A methionine in a loop, flanked by a glutamate and a glycine, marked the binding site on the target, a metal-binding protein from Azospirillum.

The target sequence was: MIHIERRRLLRGGLAFALTGTFVPVVWRPFAADASVPELRVYRDASCGCCGAWVKRMEVEGFSAAVITIDDLPRKKVELGLPASLWSCHSATVGGYVLEGHVPPSSVKRLLSERPNVRGIAVPNMPIGSPGMEMGGRKETYAVMIFAEGANPAVWEWH

The starting minibinder, 65 residues long, was: DFDDEMKDNPDFYEIYQFLKDKFPHYAKKPEFKDFMKREKKKFAEDDDISRVMRDFRKFMMENKQ

Predicted structure:
């Protein structure tokens, strides 16, 4: 349904910026028949690390609405996130929940395969995950997949 | 000064600069310098960035205000 617009075209009052300063030289040639999915990102005011992750997602063609909220733990419970998976920020896209510094490739796989799950997560903030780059340093980390009523499982290793 | 103290271990200095850049709210806390001193000593023994990051997440929870 929606377009790349500013952060302002939002059902429910989200600040959304679609066109901004991003002018793709080829206007994302592989998205000819579908809108870029809107990424809704929930953070608290004291966490600064999610901005870098949002940038990584925007480079990959996602449009983001960043929402600062007072009670992020309550939001994570409402989103169905097991506490063992919690990270610095939460997001939704295409009916799925994303937790933490999930790689853009993992999100694209999720939206392509559309498994019957709640979402995917990268717990904590592993060094080398998108937005947590520290030179050449990298921790091995898992992208977890989770659903209500099931134990989370490793979906991908990075 | 404090930055110079952190420079004598280049690998740890990279972690220190990373935390200042990514978490300026917490890096401004008075408690941060003592935290970094303790972590530098531990890092000199174990070279364990994952432990530093686990300790820092706890530091953030304890100093969220």
């Amino acid at each position: 349904m929606i377009h790349i617009e500013r952060r302002r075209l939002l059902r429910g009052g989200l600040a959304f910026a679609l066109t901004g300063t991003f002018v793709p030289v080829v206007w994302r040639p592989f998205a000819a028949d579908a809108s870029v999915p809107e990424l809704r990102v929930y953070r608290d005011a004291s966490c600064g690390c999610c901005g870098a992750w949002v940038k990584r997602m925007e480079v990959e063609g996602f449009s983001a609405a960043v929402i600062t909220i007072d009670d992020l733990p309550r939001k994570k419970v409402e989103l169905g996130l097991p506490a063992s998976l919690w990270s610095c920020h939460s997001a939704t896209v295409g009916g799925y929940v994303l937790e933490g510094h999930v790689p853009p490739s993992s999100v694209k796989r999720l939206l392509s395969e559309r498994p019957n799950v709640r979402g995917i997560a990268v717990p904590n903030m592993p060094i080398g995950s998108p937005g947590m780059e520290m030179g050449g340093r990298k921790e091995t980390y898992a992208v977890m997949i989770f659903a209500e009523g099931a134990n989370p499982a490793v979906w991908e290793w990075h | 000064d404090f930055d110079d103290e952190m420079k004598d271990n280049p690998d740890f200095y990279e972690i220190y600069q990373f935390l200042k850049d990514k978490f300026p709210h917490y890096a401004k806390k008075p408690e941060f310098k003592d935290f970094m001193k303790r972590e530098k000593k531990k890092f000199a023994e174990d070279d364990d960035i994952s432990r530093v990051m686990r300790d820092f997440r706890k530091f953030m929870m304890e100093n969220k205000q």

Every structure and change in binding here was computed, not measured. Replacement positions refer to the binder, and the partners they touched belong to the target. Each candidate was built on and compared with the template, the best design so far.

The first candidate combined E to Y at position 14, F to V at 23 and H to N at 25. E14 had rested on that methionine, M134, and paired with R137; F23 had touched C49 and M125, and H25 had touched S46. With these in place, the binder appeared in the model to fall far short of the template. No reliable pose emerged to divide the blame.

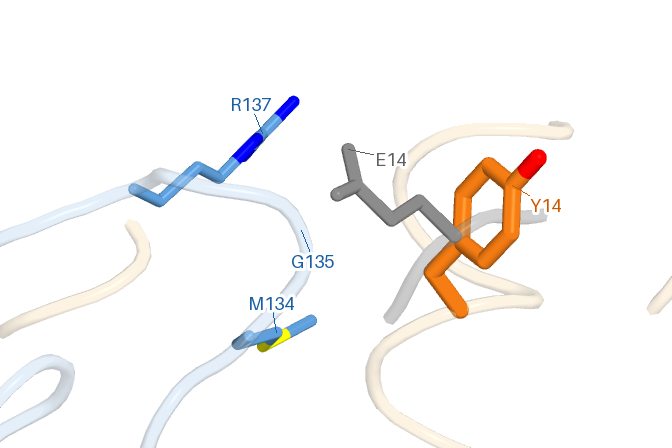
E to Y at position 14 is shown near target M134, G135 and R137, with the old side chain gray, the new orange and the target blue. Throughout, dashed lines are the polar contacts of just the one model drawn; some don't hold up in repeat predictions, and the text doesn't count them.

Next, E to Y at position 14 came alone, replacing the glutamate beside M134 and R137. By the model's reckoning, this was a weaker binder. Its placement was uncertain, but tyrosine lacks the charge to pair with R137, a plausible cost.

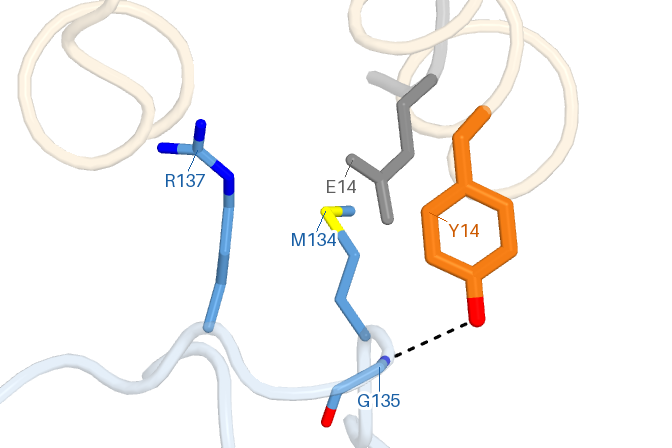
E to Y at position 14, near target M134, G135 and R137.

K to R at position 22 came with H to F at 25. The lysine had only grazed G48, C49, A52 and G131, while the histidine lay against S46. Swapping in both was predicted to strengthen binding, and this became the template. R22 settled against C49, made a backbone-to-backbone hydrogen bond with it, and also bonded to the backbone of G131; F25 stayed on S46. Arginine's extra hydrogen-bond donors may have helped, though neither replacement was tested alone.

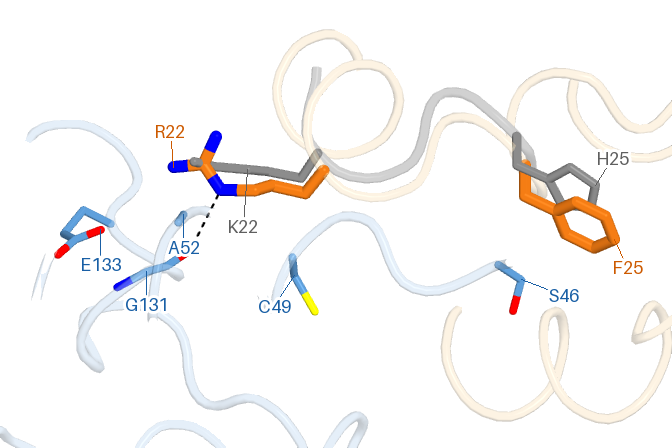
K to R at position 22 and H to F at 25, near target S46, C49 and G131.

I to W at position 49 enlarged a helical residue lying on I127 and M134. The model estimated that it boosted binding, and it was kept. W49 retained both partners and reached R137, K138 and E139, suggesting that the broad indole covered more of this loop. Elsewhere, binder D11 and R57 gained polar contacts, while E14 left target M134.

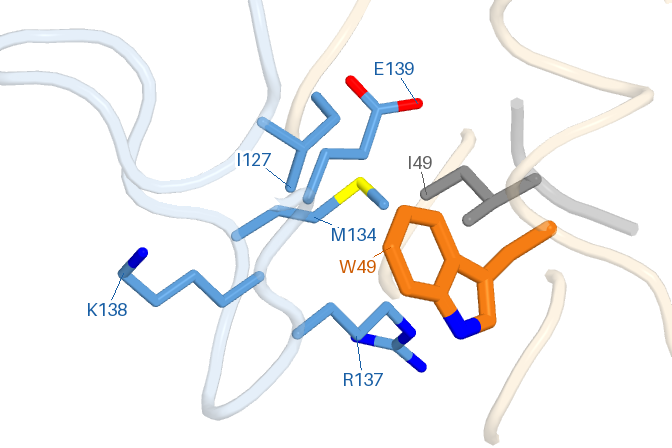
I to W at position 49, near target I127, M134 and R137.

Then came F to Y at position 25, W to V at 49 and K to R at 64. F25 had touched S46, W49 had covered the loop, and K64 had lacked a steady partner. The set was a large predicted loss. Y25 kept S46 and R64 paired with D44, but V49 touched only R137. Lost hydrophobic coverage seemed the likeliest cause, though it was not isolated.

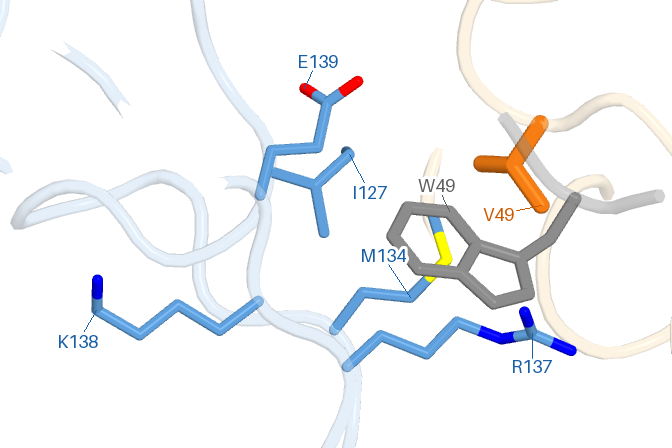
W to V at position 49, near target I127, M134 and R137.

Another candidate carried D to R at position 11, E to Q at 14 and R to L at 22. Both acidic residues had engaged R137, while R22 had contacted C49, A52, G131 and E133. With these in place, modelled binding fell far below the template's, and no dependable pose was found. Losing two salt bridges and putting a positive charge near target R137 may all have contributed.

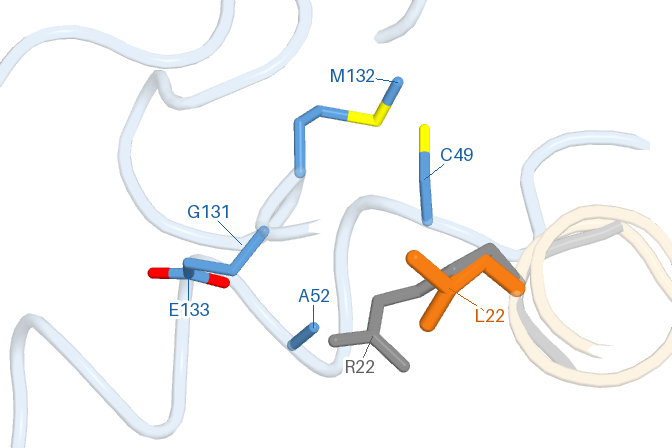
R to L at position 22, laid onto the earlier design's pose near target C49, G131 and E133.

F to V at position 23 shrank a loop residue nestled against C49, M125 and M132. The model reckoned this a weaker binder. Valine made no lasting contact, probably because it was too short to reach that sulfur-rich, hydrophobic patch.

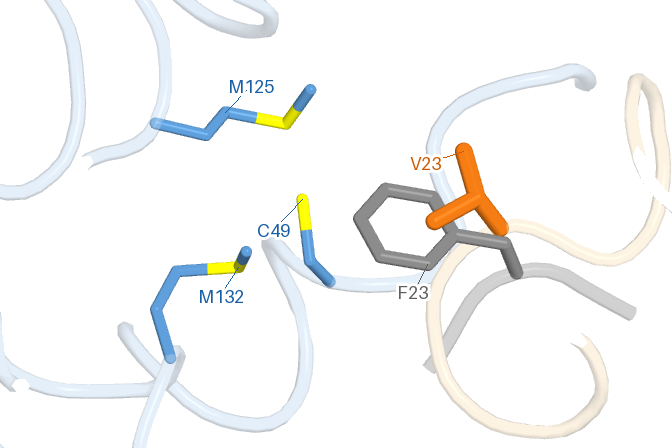
F to V at position 23, near target C49, M125 and M132.

I to T at position 15, which had leaned on M134, accompanied F to Y at 23, on the C49, M125 and M132 patch. Swapping these in was expected to leave a much weaker binder. The complex could not be placed with confidence, but each replacement brought a hydroxyl to a nonpolar contact, where burying it may have been costly.

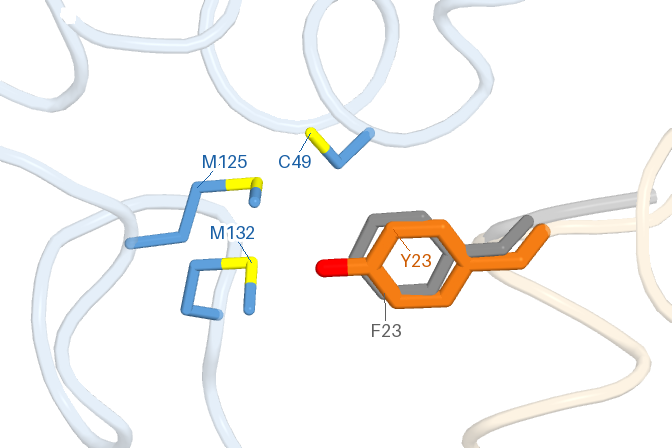
F to Y at position 23, near target C49, M125 and M132.

The next candidate had Y to M at position 26, R to L at 57 and M to Y at 60. Y26 had touched S46, R57 had bonded to E139 and the M125 backbone, and M60 had rested on M125. The model estimated that binding diminished. L57 met S87, N124 and M125, and Y60 reached D44 and C47, but M26 had no steady partner. Binder I15 also lost M134 and F18 lost I127, so the new contacts perhaps came at the expense of established packing.

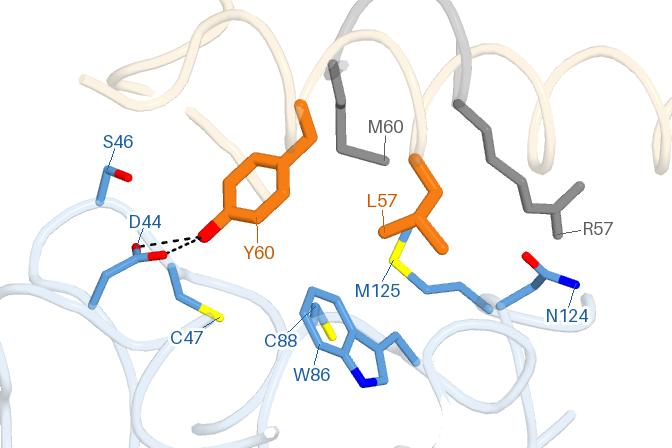
R to L at position 57 and M to Y at 60, near target D44, C47, N124 and M125.

E to P at position 14 and F to W at 18 altered a single helix, where E14 had paired with R137 and F18 had sat among I127, M132, E133 and M134. Together they were a large computed loss, with no trustworthy pose. Proline removed the charge and could have distorted the helix, while tryptophan may have been too bulky.

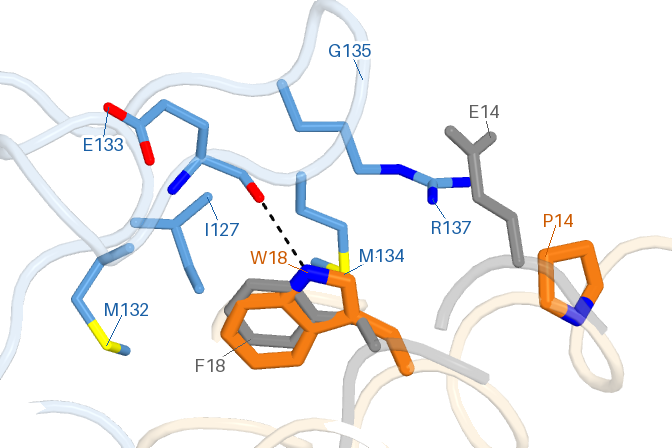
E to P at position 14 and F to W at 18, near target I127, M132, M134 and R137.

R to N at position 22 shortened the residue spanning C49, A52, G131 and E133. With asparagine in place, the binder was predicted to underperform the template. N22 kept its packing and backbone bond with C49 but lost the other partners, which suggested that arginine's reach and charge mattered.

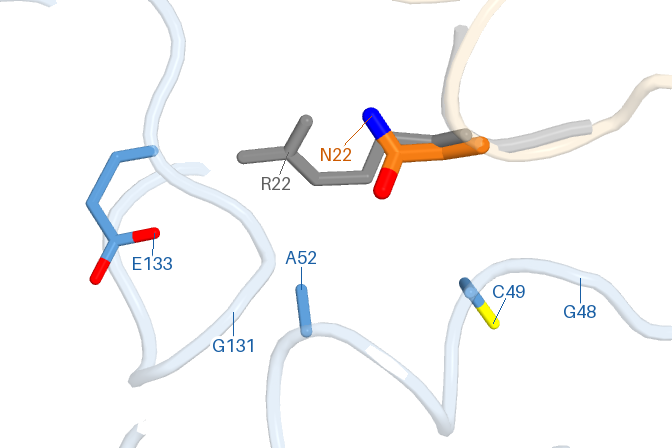
R to N at position 22, near target C49, A52, G131 and E133.

F to L at position 23 again replaced the ring against C49, M125 and M132. By the model's reckoning, this bound about as well as the template, which stayed unchanged. Leucine held only C49, but being longer than valine, it apparently reached far enough.

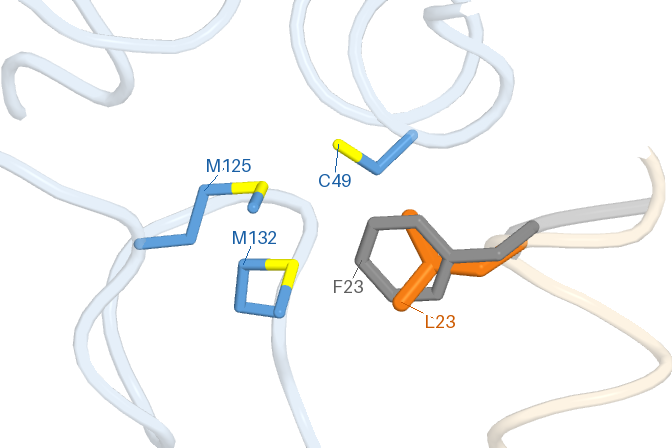
F to L at position 23, near target C49, M125 and M132.

R to E at position 22, F to M at 23 and M to I at 60 followed. R22 had paired with E133, R22 and F23 had shared C49, and F23 and M60 had shared M125. Swapping in all three left a far weaker predicted binder with no settled pose. Repulsion between the new glutamate and target E133 was one possible cause.

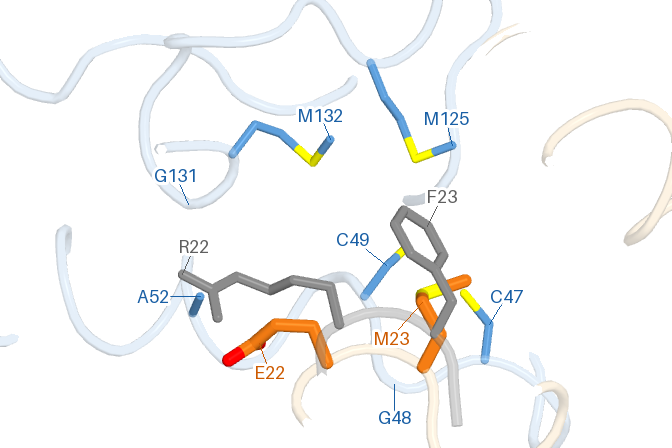
R to E at position 22 and F to M at 23, near target C49, M125, G131 and M132.

R to Q at position 57 neutralized the residue bonded to E139 and the M125 backbone. The model estimated that binding hardly changed, and the template was retained. Q57 had no persistent partner, and binder M60 slipped off M125. Those contacts seemed dispensable, perhaps because water could satisfy the polar groups equally well.

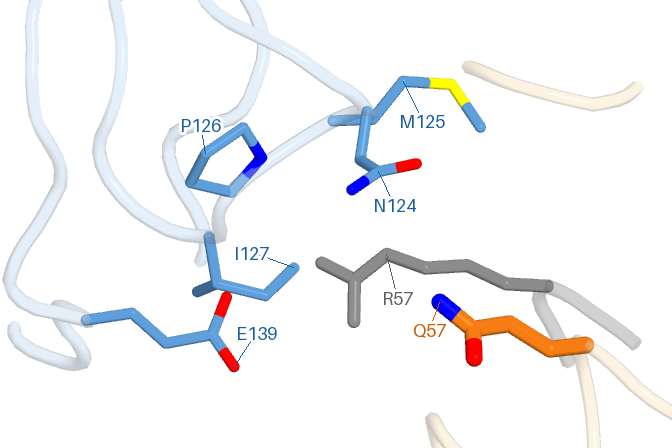
R to Q at position 57, near target M125 and E139.

D to E at position 11, A to K at 44 and R to K at 57 came together. D11 had hydrogen-bonded with R137, A44 had no regular partner, and R57 had engaged M125 and E139. The set was a predicted gain and was carried forward. E11 only brushed R137, K57 skimmed N124 and M125, and K44 made no steady contact. Binder D46 gained a salt bridge to R137, but the contacts did not clearly explain the result.

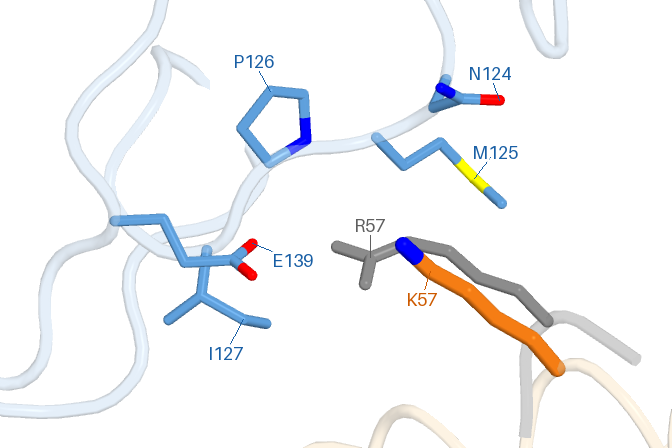
R to K at position 57, near target N124, M125 and E139.

M to R at position 61 changed a helical residue with no stable target contact. With it in place, the binder appeared in the model to outbind the template, and took its place. R61 found no steady partner either, and binder D46 lost its salt bridge, so the contacts left this gain unexplained.

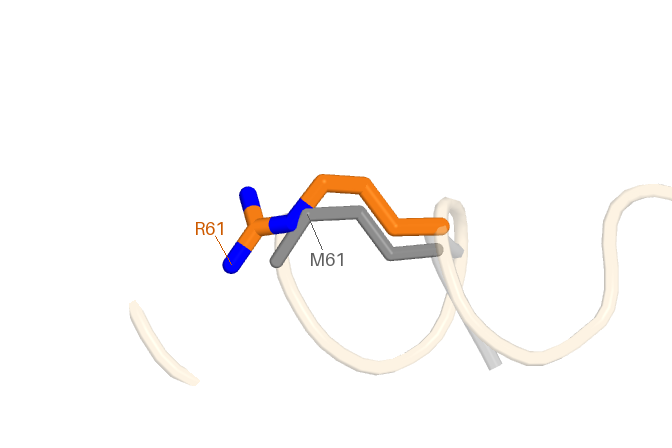
M to R at position 61, with no target residue close enough to draw.

F to T at position 25, K to F at 57 and M to W at 60 were then combined. F25 had touched S46, K57 by now lay on M125 and bonded to its backbone, and M60 had merely grazed M125. The model reckoned this a far weaker binder. T25 kept S46, F57 touched M125 without the hydrogen bond, and W60 met C88 and M125. Two large aromatic groups may have crowded that methionine, though no replacement was isolated.

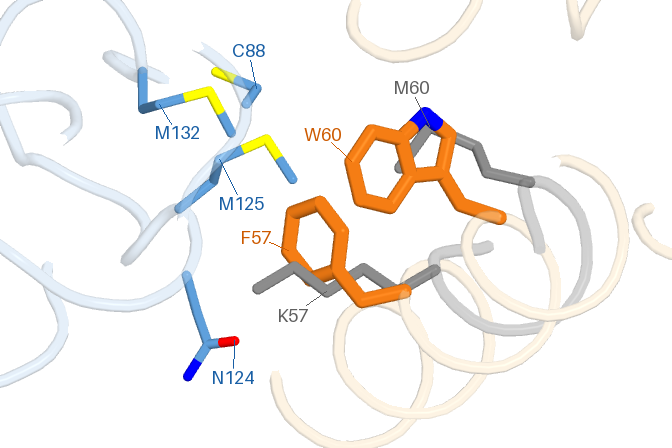
K to F at position 57 and M to W at 60, near target C88, N124 and M125.

The best design therefore carried E11, R22, F25, K44, W49, K57 and R61. It had a confidently modelled interface and was predicted to bind far better than the start.

Its sequence was: DFDDEMKDNPEFYEIYQFLKDRFPFYAKKPEFKDFMKREKKKFKEDDDWSRVMRDFKKFMRENKQ

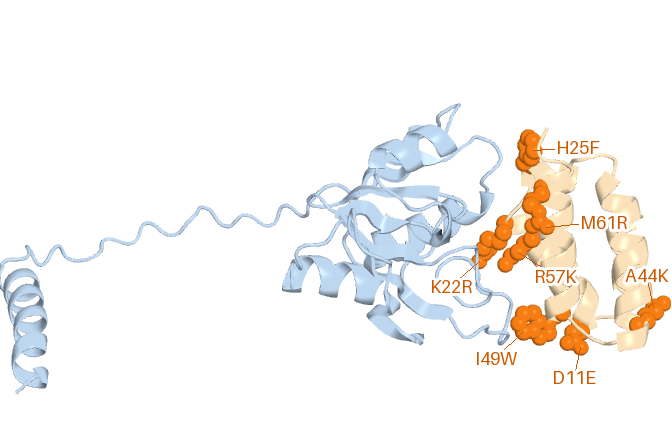
The final complex, with the target pale blue, the binder pale orange and side chains that differ from the start as orange spheres.

The predictions favored hydrophobic cover for target I127, M132 and M134, supplied by binder I15, F18, M53 and a broad tryptophan at 49. Around that core they favored complementary charges: glutamate at 14 for target R137, and arginine at 22 for target E133 and the G131 backbone, despite its nearness to target R56. Position 23 needed a nonpolar side chain long enough to reach C49, with phenylalanine or leucine serving. Aromatic residues at 25 and 26 covered S46, while 57 tolerated losing its salt bridge, and arginine at 61 helped for no evident structural reason. The clearest things to avoid were tyrosine at 14, asparagine at 22 and valine at 23. Less certainly, because the replacements came in groups, the model disfavored hydroxyls on the hydrophobic patches, proline in the contacting helix and added bulk around target M125.